Student: What surface does this minibinder cover on its target, a pentapeptide repeat-containing protein from Levilactobacillus?

The target sequence is: MNQPKLLESTLQPVAFTDIYSTEDHILQLGQLKQEVLEDQQLEHPTFDQCLLEGMTFLNADFHRLEMTDVILKNCTLANCQFEAASLYRVHFVDCKLVGSTLDHSALKDVTFTRCSLALANVNEAKLTQVMFDQSDLTEFNCLASHLSKLVLRQCKLNKADFSETSLKKIDLSTCQFDELRATTFDLVGCTLNETQAAYFASQFLGITVA

The starting binder is: MKKKLSKKEYRELMQEAKQEFIKEVQKKILENGGDITNEEIDKIREKVSSKLDRIYERRYGKLNR

A model of the two together, with the target as the first chain:
Amino acid sequence: MNQPKLLESTLQPVAFTDIYSTEDHILQLGQLKQEVLEDQQLEHPTFDQCLLEGMTFLNADFHRLEMTDVILKNCTLANCQFEAASLYRVHFVDCKLVGSTLDHSALKDVTFTRCSLALANVNEAKLTQVMFDQSDLTEFNCLASHLSKLVLRQCKLNKADFSETSLKKIDLSTCQFDELRATTFDLVGCTLNETQAAYFASQFLGITVA
Amino acid sequence: MKKKLSKKEYRELMQEAKQEFIKEVQKKILENGGDITNEEIDKIREKVSSKLDRIYERRYGKLNR
């Protein structure tokens, strides 16, 4: 997994509104801090080699958002629309993406550490070398998606929905859920702990596990 | 309990839950001046879950009666 290629000493303080000053809506080599932004709308906004700290976006509509070599720390991205986004070498640390949508997005070399994606949607997406670490994915939807080398480490997955998404080669054993939605065939090749295996046996076979 | 919901009914309830959750989260973020804690998120999720259970009972009746 490749990490963001970002050197903090090269970054200039910028305001989010500086993105409107360019024809292509691009922010490069910038550090953004402590802004609260509501209802921003941009087609194809681009962040390249940026650090976002303590930023709040509420109801942003960033269709085709592009991020390359970006670190977000302590950001709140509530009810944001990131449909068809492209994220490459991005690290989210202590962020809240609650209720946000990444449908039809492509994520490669992306890490979410101690993040909340409660009730977020990542449907019909392609995730390659993505890690969720110590993150809350309660009621997270990842329907009809393609996953390659996904790592879920110590995550909360209660009521998450992976229907029509293959979980082959994915290890769920360190995660916690009381229930998880998945298509039976798509569980072939995953790794489960004993409690998780009992849950799916009960669900798919109608048996009682003592 | 959940086996009695059609796929359509389940999706409708989940959509209502998400909309209510977002509404409460947005309210809390604005009250806090732009931030929300994980504890506040969890509390809102629990509140919405309880409201959804009551909507389920009214709309679809109790399964054990």

Tutor: Its two helices lie across strands and loops, covering the target's hydrophobic Leu58, Val98 and Leu119 and polar residues such as Asn79 and Lys96. Every structure and binding effect here is computed, not measured in a laboratory. Each design builds on the working design, the best so far, and only improvements carry forward.

Student: Suppose the binder carries Val25Ala/Tyr56Arg. Does it become a poorer binder?

Tutor: No, a better one, as predicted, and this becomes the working design. Val25 only grazes target Ala78 and Val98, and neither new residue makes a steady contact. Binder Ile29 gains contact with target Thr76, but the cause of the improvement is unclear.

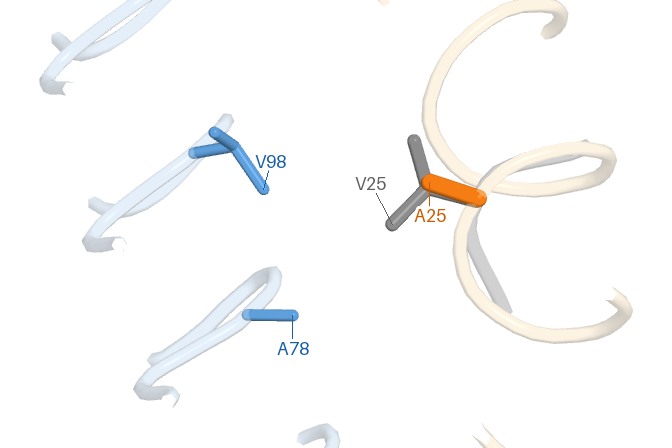
Val25Ala, with the old side chain gray, the new one orange, and target Ala78 and Val98 blue. Here and below, any dashes link polar atoms that lie close in one sampled model; the text counts only contacts that most of the models share.

Student: Can you tell me whether Lys18Phe/Gly34Leu damages the interface?

Tutor: Yes, predicted binding suffers greatly, and the binder cannot be placed reliably. Phenylalanine cannot reproduce Lys18's hydrogen bonds to the target backbone at Gly99 and Leu119. Leucine may also distort the loop where Gly34's backbone bonds to target Thr56.

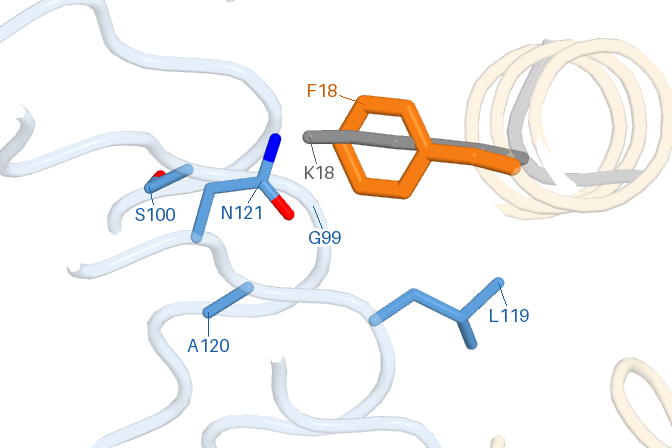
Lys18Phe, laid onto the earlier pose, near target Gly99, Leu119 and Asn121.

Student: Would Ala17Trp/Ile29Leu bind more weakly than the working design, or more strongly?

Tutor: Far more weakly, by prediction, with no trustworthy placement. Ala17 just brushes target Leu119, so tryptophan may not fit, while leucine may disturb Ile29's fit against target Leu58 and Thr76.

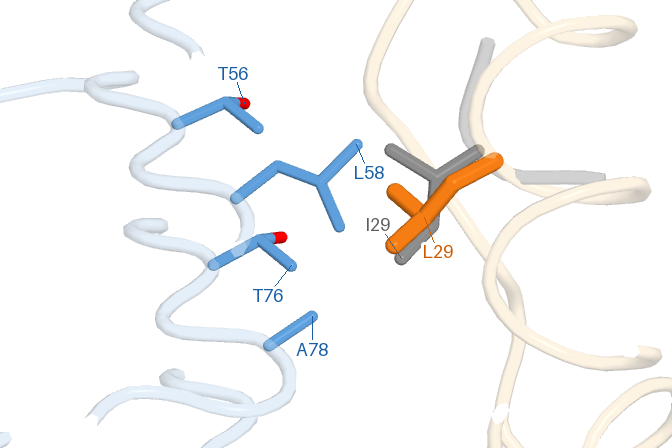
Ile29Leu beside target Leu58 and Thr76.

Student: What is your best estimate: does Ile22Asn/Gln26Val strengthen, weaken or preserve binding?

Tutor: It strengthens it, by this computed estimate, and both replacements are kept. Where Ile22 simply rests on target Asn79, asparagine adds hydrogen bonds to it and to the target's Gly99 backbone. Val26 trades a hydrogen bond with target Asn59 for packing against target Leu58. Each plausibly suits its neighbours, one polar and one greasy, but their contributions cannot be separated.

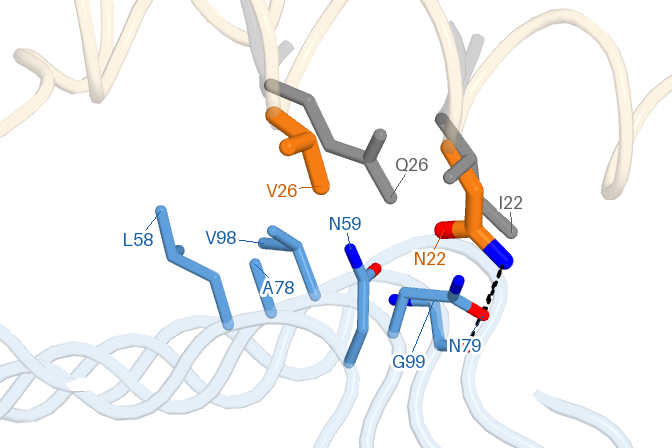
Ile22Asn/Gln26Val with target Leu58, Asn59, Asn79 and Gly99.

Student: Is Asp35Ser/Asn64Lys neutral as far as binding goes?

Tutor: Yes, it is predicted to be neutral, so the working design stands. Ser35 gives up a salt bridge to target Lys96, suggesting that this pairing is dispensable. Binder position 64 has no steady contact either way.

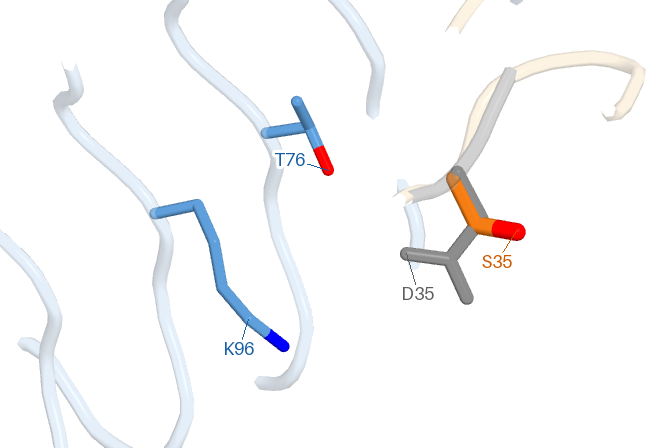
Asp35Ser near target Thr76 and Lys96.

Student: Suppose Arg11Lys/Met14Phe/Glu16Lys is present. Is this a poorer binder?

Tutor: No, a better one in the model, and all three carry forward. Phe14 lies against target Asn141, whereas methionine has no steady partner. Lys11 loses arginine's salt bridge to target Asp161, and binder position 16 stays out of contact. Binder Lys7 also gains a salt bridge to target Glu124, and binder Tyr10 moves from target Arg181 to Leu143, so the new ring is only one possible cause.

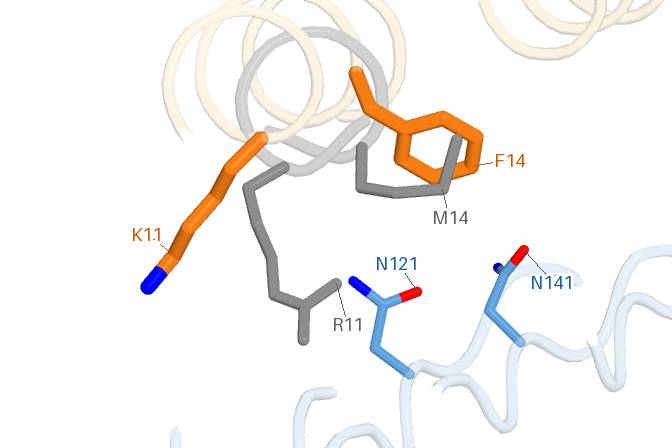
Arg11Lys/Met14Phe near target Asn121 and Asn141, with the old binder laid onto the new pose.

Student: Does Leu13Lys/Ile29Thr/Asn64Arg damage the interface?

Tutor: No, binding is expected to hold, without improving. The smaller Thr29 keeps target Leu58 but loses Thr76. Binder position 64 now reaches target Gln203 with either side chain, and binder position 13 has no steady partner.

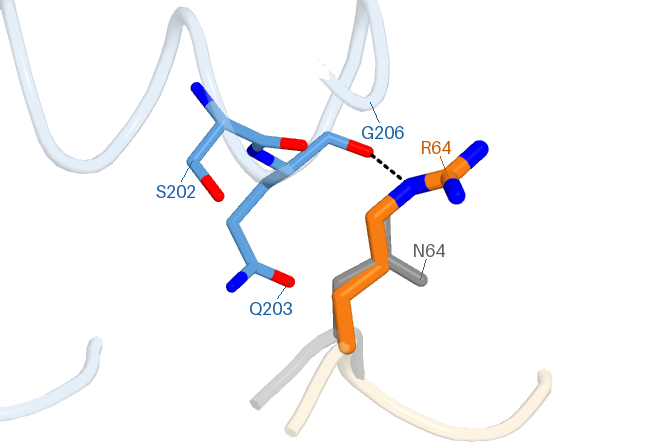
Asn64Arg beside target Ser202, Gln203 and Gly206.

Student: Would Phe21Trp/Arg56Thr bind more weakly or more strongly?

Tutor: Much more weakly, the prediction says. Tryptophan touches the same target residues as phenylalanine: Val98, Gly99 and Leu119. Arg56, however, now pairs with target Glu139, which uncharged threonine cannot do. Binder Lys18 also loses two bonds to the target backbone, so both the bulkier ring and the missing charge are suspects.

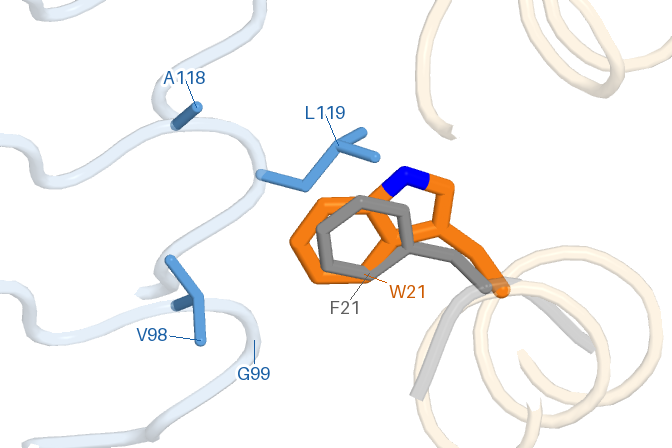
Phe21Trp against target Val98, Gly99 and Leu119.

Student: By your estimate, does Ile29Thr/Arg56Tyr strengthen, weaken or preserve binding?

Tutor: It weakens it, as modelled. Tyr56 loses arginine's contacts with target Glu139 and Arg181. Thr29 again loses target Thr76, but that is tolerated in the earlier design, so the missing arginine is the likelier cause.

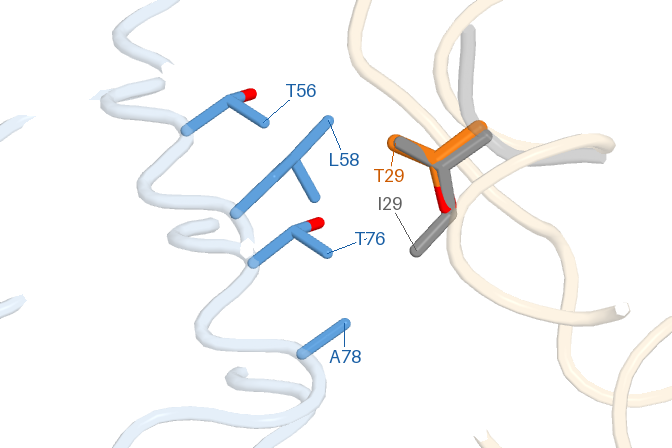
Ile29Thr beside target Leu58 and Thr76.

Student: Is Arg56Lys/Lys62Glu a neutral change?

Tutor: No, it is predicted to be detrimental. Lys56 keeps the charge yet loses the bridge to target Glu139, suggesting that arginine's reach and broad tip matter. Glu62 also gives up a faint contact with target Arg181.

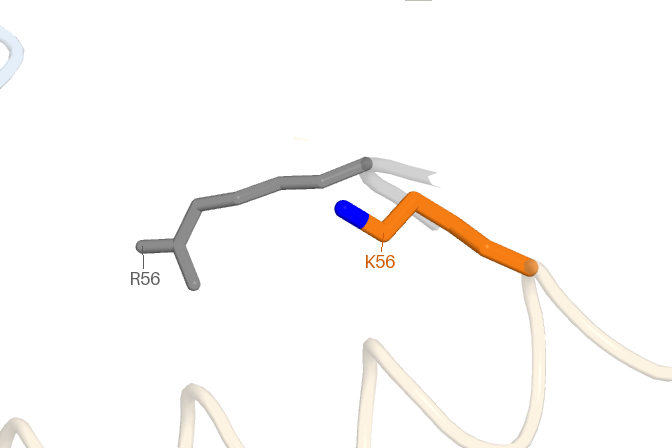
Arg56Lys, with the old binder laid onto the new pose.

Student: Suppose the design has Lys7Arg/Asp35Glu. Does it bind more poorly?

Tutor: No, about as well as before, by prediction. Arg7 swaps target Glu124 for Glu164, possibly an even trade between acids. Glu35 loses the bridge to target Lys96, again without evident cost.

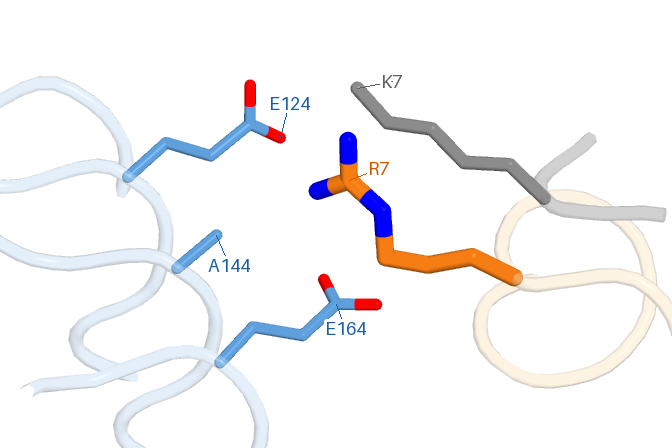
Lys7Arg with target Glu124 and Glu164.

Student: Can you tell whether Asp42Lys/Leu63Glu harms the interface?

Tutor: Yes, modelled binding suffers badly. Lys42 removes a negative charge near target Asp136 but gains no partner. Glu63 loses leucine's packing against target Glu179 and Arg181, and binder Lys7, Tyr10 and Phe14 lose contacts too. These losses may outweigh any relief from repulsion.

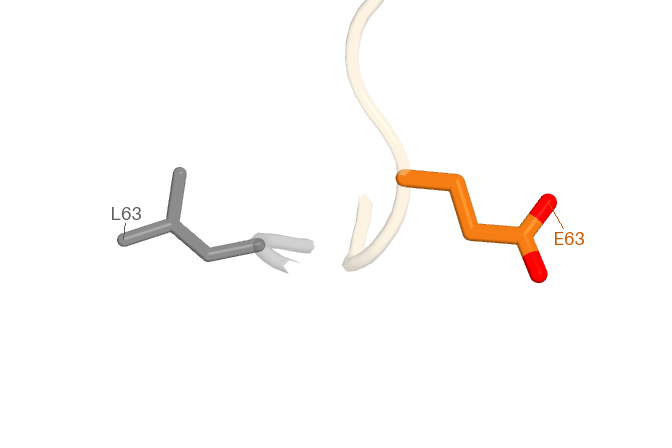
Leu63Glu, with the old binder laid onto the new pose.

Student: Would Asn22Leu/Ile29Leu/Leu30Gly be weaker or stronger than the working design?

Tutor: Weaker, according to the prediction. Leu22 still touches target Asn79 and Gly99 but lacks the amide that hydrogen bonds to them. Leu29 loses its steady contacts, and Gly30 scarcely reaches target Glu38 and Leu58. Any of these could contribute.

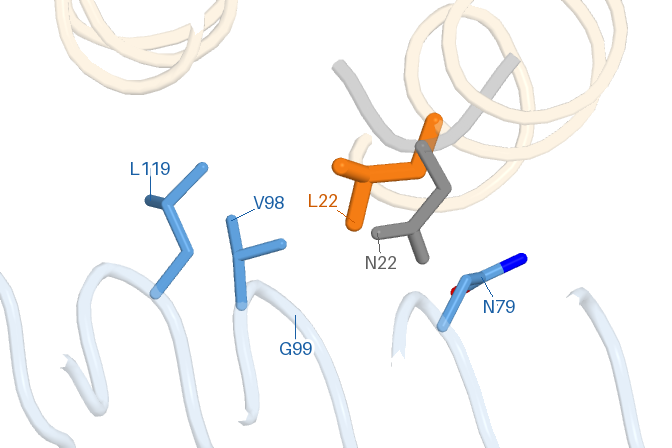
Asn22Leu beside target Asn79 and Gly99.

Student: Would you estimate that Leu30Met/Asn38Ser strengthens, weakens or preserves binding?

Tutor: It weakens it sharply, as computed. The binder sits differently, with Met30 on target Asn59 instead of Glu38 and Leu58. Binder position 38 makes only glancing contacts either way, so leucine's branched shape may be what is missed.

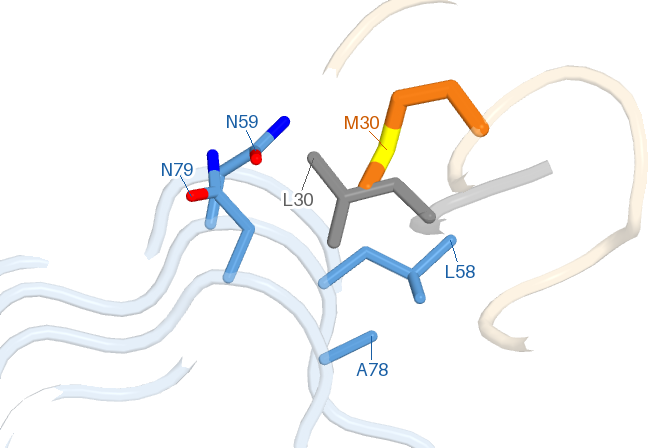
Leu30Met near target Leu58 and Asn59, with the old binder laid onto the new pose.

Student: Is Glu12Ala/Asn64Arg neutral for binding?

Tutor: Yes, neutral in the model. Binder position 12 has no steady contact, and Arg64 keeps hydrogen bonds to target Gln203. One uses the binder's backbone, which may explain the tolerance.

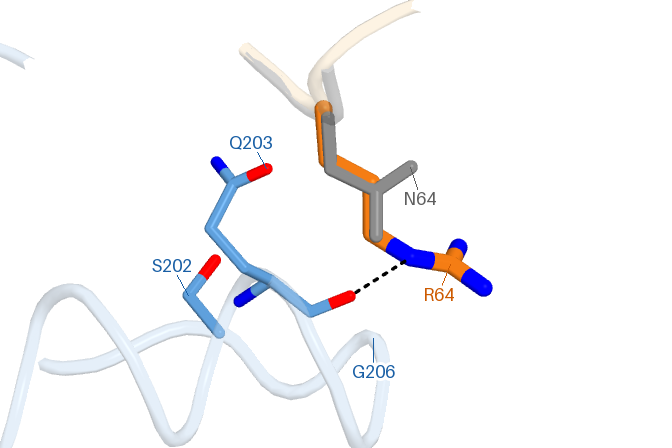
Asn64Arg with target Ser202, Gln203 and Gly206.

Student: Suppose Gln15Asn/Tyr60Thr is present. Is the binder poorer?

Tutor: Yes, it is predicted to be poorer. Tyr60 rests on target Ser163 and Glu164 and hydrogen bonds to the latter, while the shorter threonine holds neither. That probably matters more than losing Gln15's light touch on target Asn121.

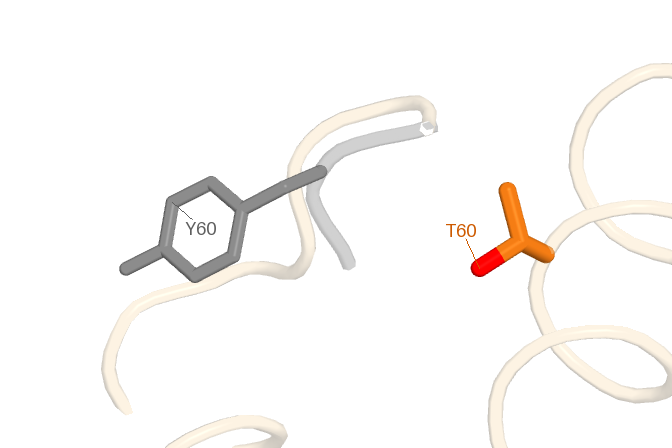
Tyr60Thr, with the old binder laid onto the new pose.

Student: Does Asn38Tyr/Leu63His damage the interface?

Tutor: Yes, expected binding falls steeply. Tyr38 turns a marginal position into a hydrogen bond with target Asp136, but His63 loses target Glu179 and Arg181, and the binder shifts. The new bond apparently cannot compensate.

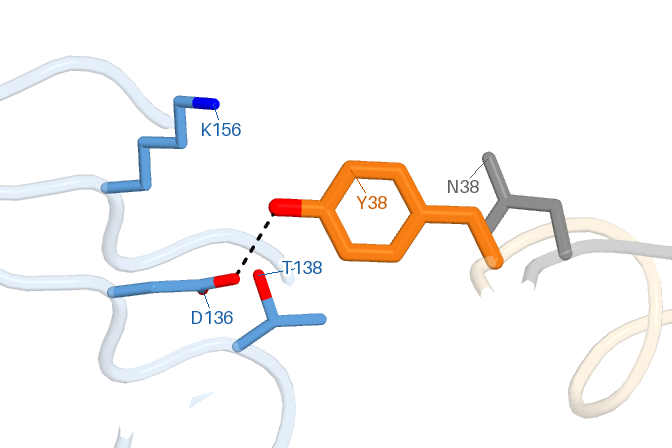
Asn38Tyr near target Asp136 and Thr138, with the old binder laid onto the new pose.

Student: Would Ile41Tyr/Leu63Glu bind more weakly or more strongly?

Tutor: More weakly, by prediction. Tyr41 keeps isoleucine's contacts with target Lys96 and Val98 and adds a hydrogen bond to target Ser116. Glu63 bonds to target Arg181 and Tyr199 but sits near the target's negative Glu179. Repulsion or the loss of leucine's packing may be responsible, though tyrosine's bulk could contribute.

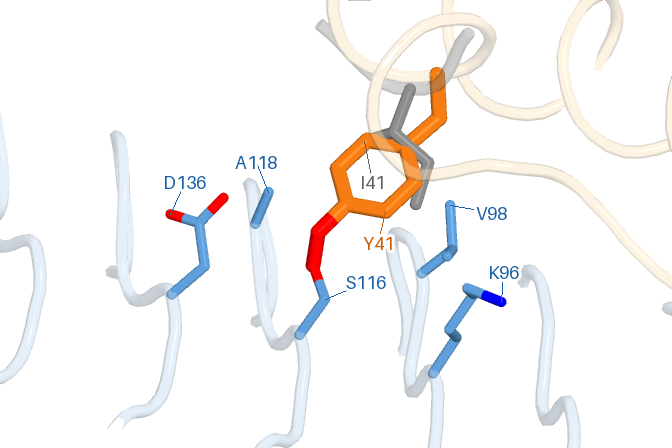
Ile41Tyr with target Lys96, Val98 and Ser116.

Student: Which design is best overall?

Tutor: The one carrying Arg11Lys/Met14Phe/Glu16Lys/Ile22Asn/Val25Ala/Gln26Val/Tyr56Arg. It is predicted to bind far better than the start, with a confidently modelled interface.

Its sequence is: MKKKLSKKEYKELFQKAKQEFNKEAVKKILENGGDITNEEIDKIREKVSSKLDRIRERRYGKLNR

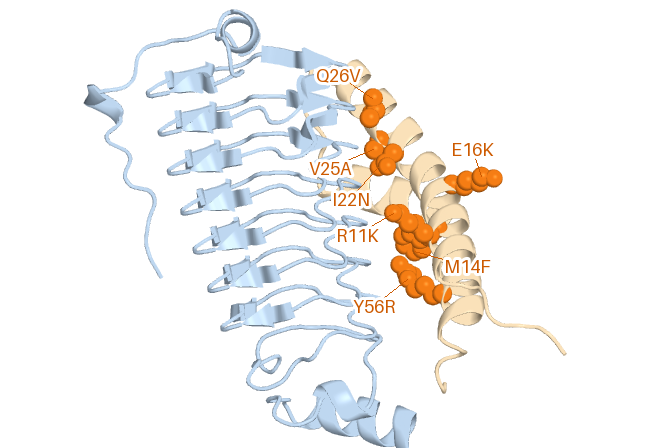
The final complex, with the target pale blue, the binder pale orange, and side chains that differ from the start as orange spheres.

Student: What does this target want from a binder?

Tutor: The predictions favor hydrophobic cover: binder Phe21, Ile41 and Leu52 over the target's Val98 and Leu119 patch, and binder Val26, Ile29 and Leu30 around target Leu58. Alongside, they favor hydrogen bond donors, with binder Lys18 and Asn22 reaching the target backbone around Gly99.

Farther along, they favor arginine at binder position 56 facing target Glu139, tyrosine at 60 against target Glu164, and leucine at 63 across target Glu179 and Arg181. Binder positions 7, 12, 13, 35 and 64 tolerate the replacements tried.

They disfavor designs that strip those hydrogen bonds, add bulk at binder positions 17 or 21, or replace binder Leu30, Arg56, Tyr60 or Leu63. Because the replacements come in groups, each preference at a single position remains an inference.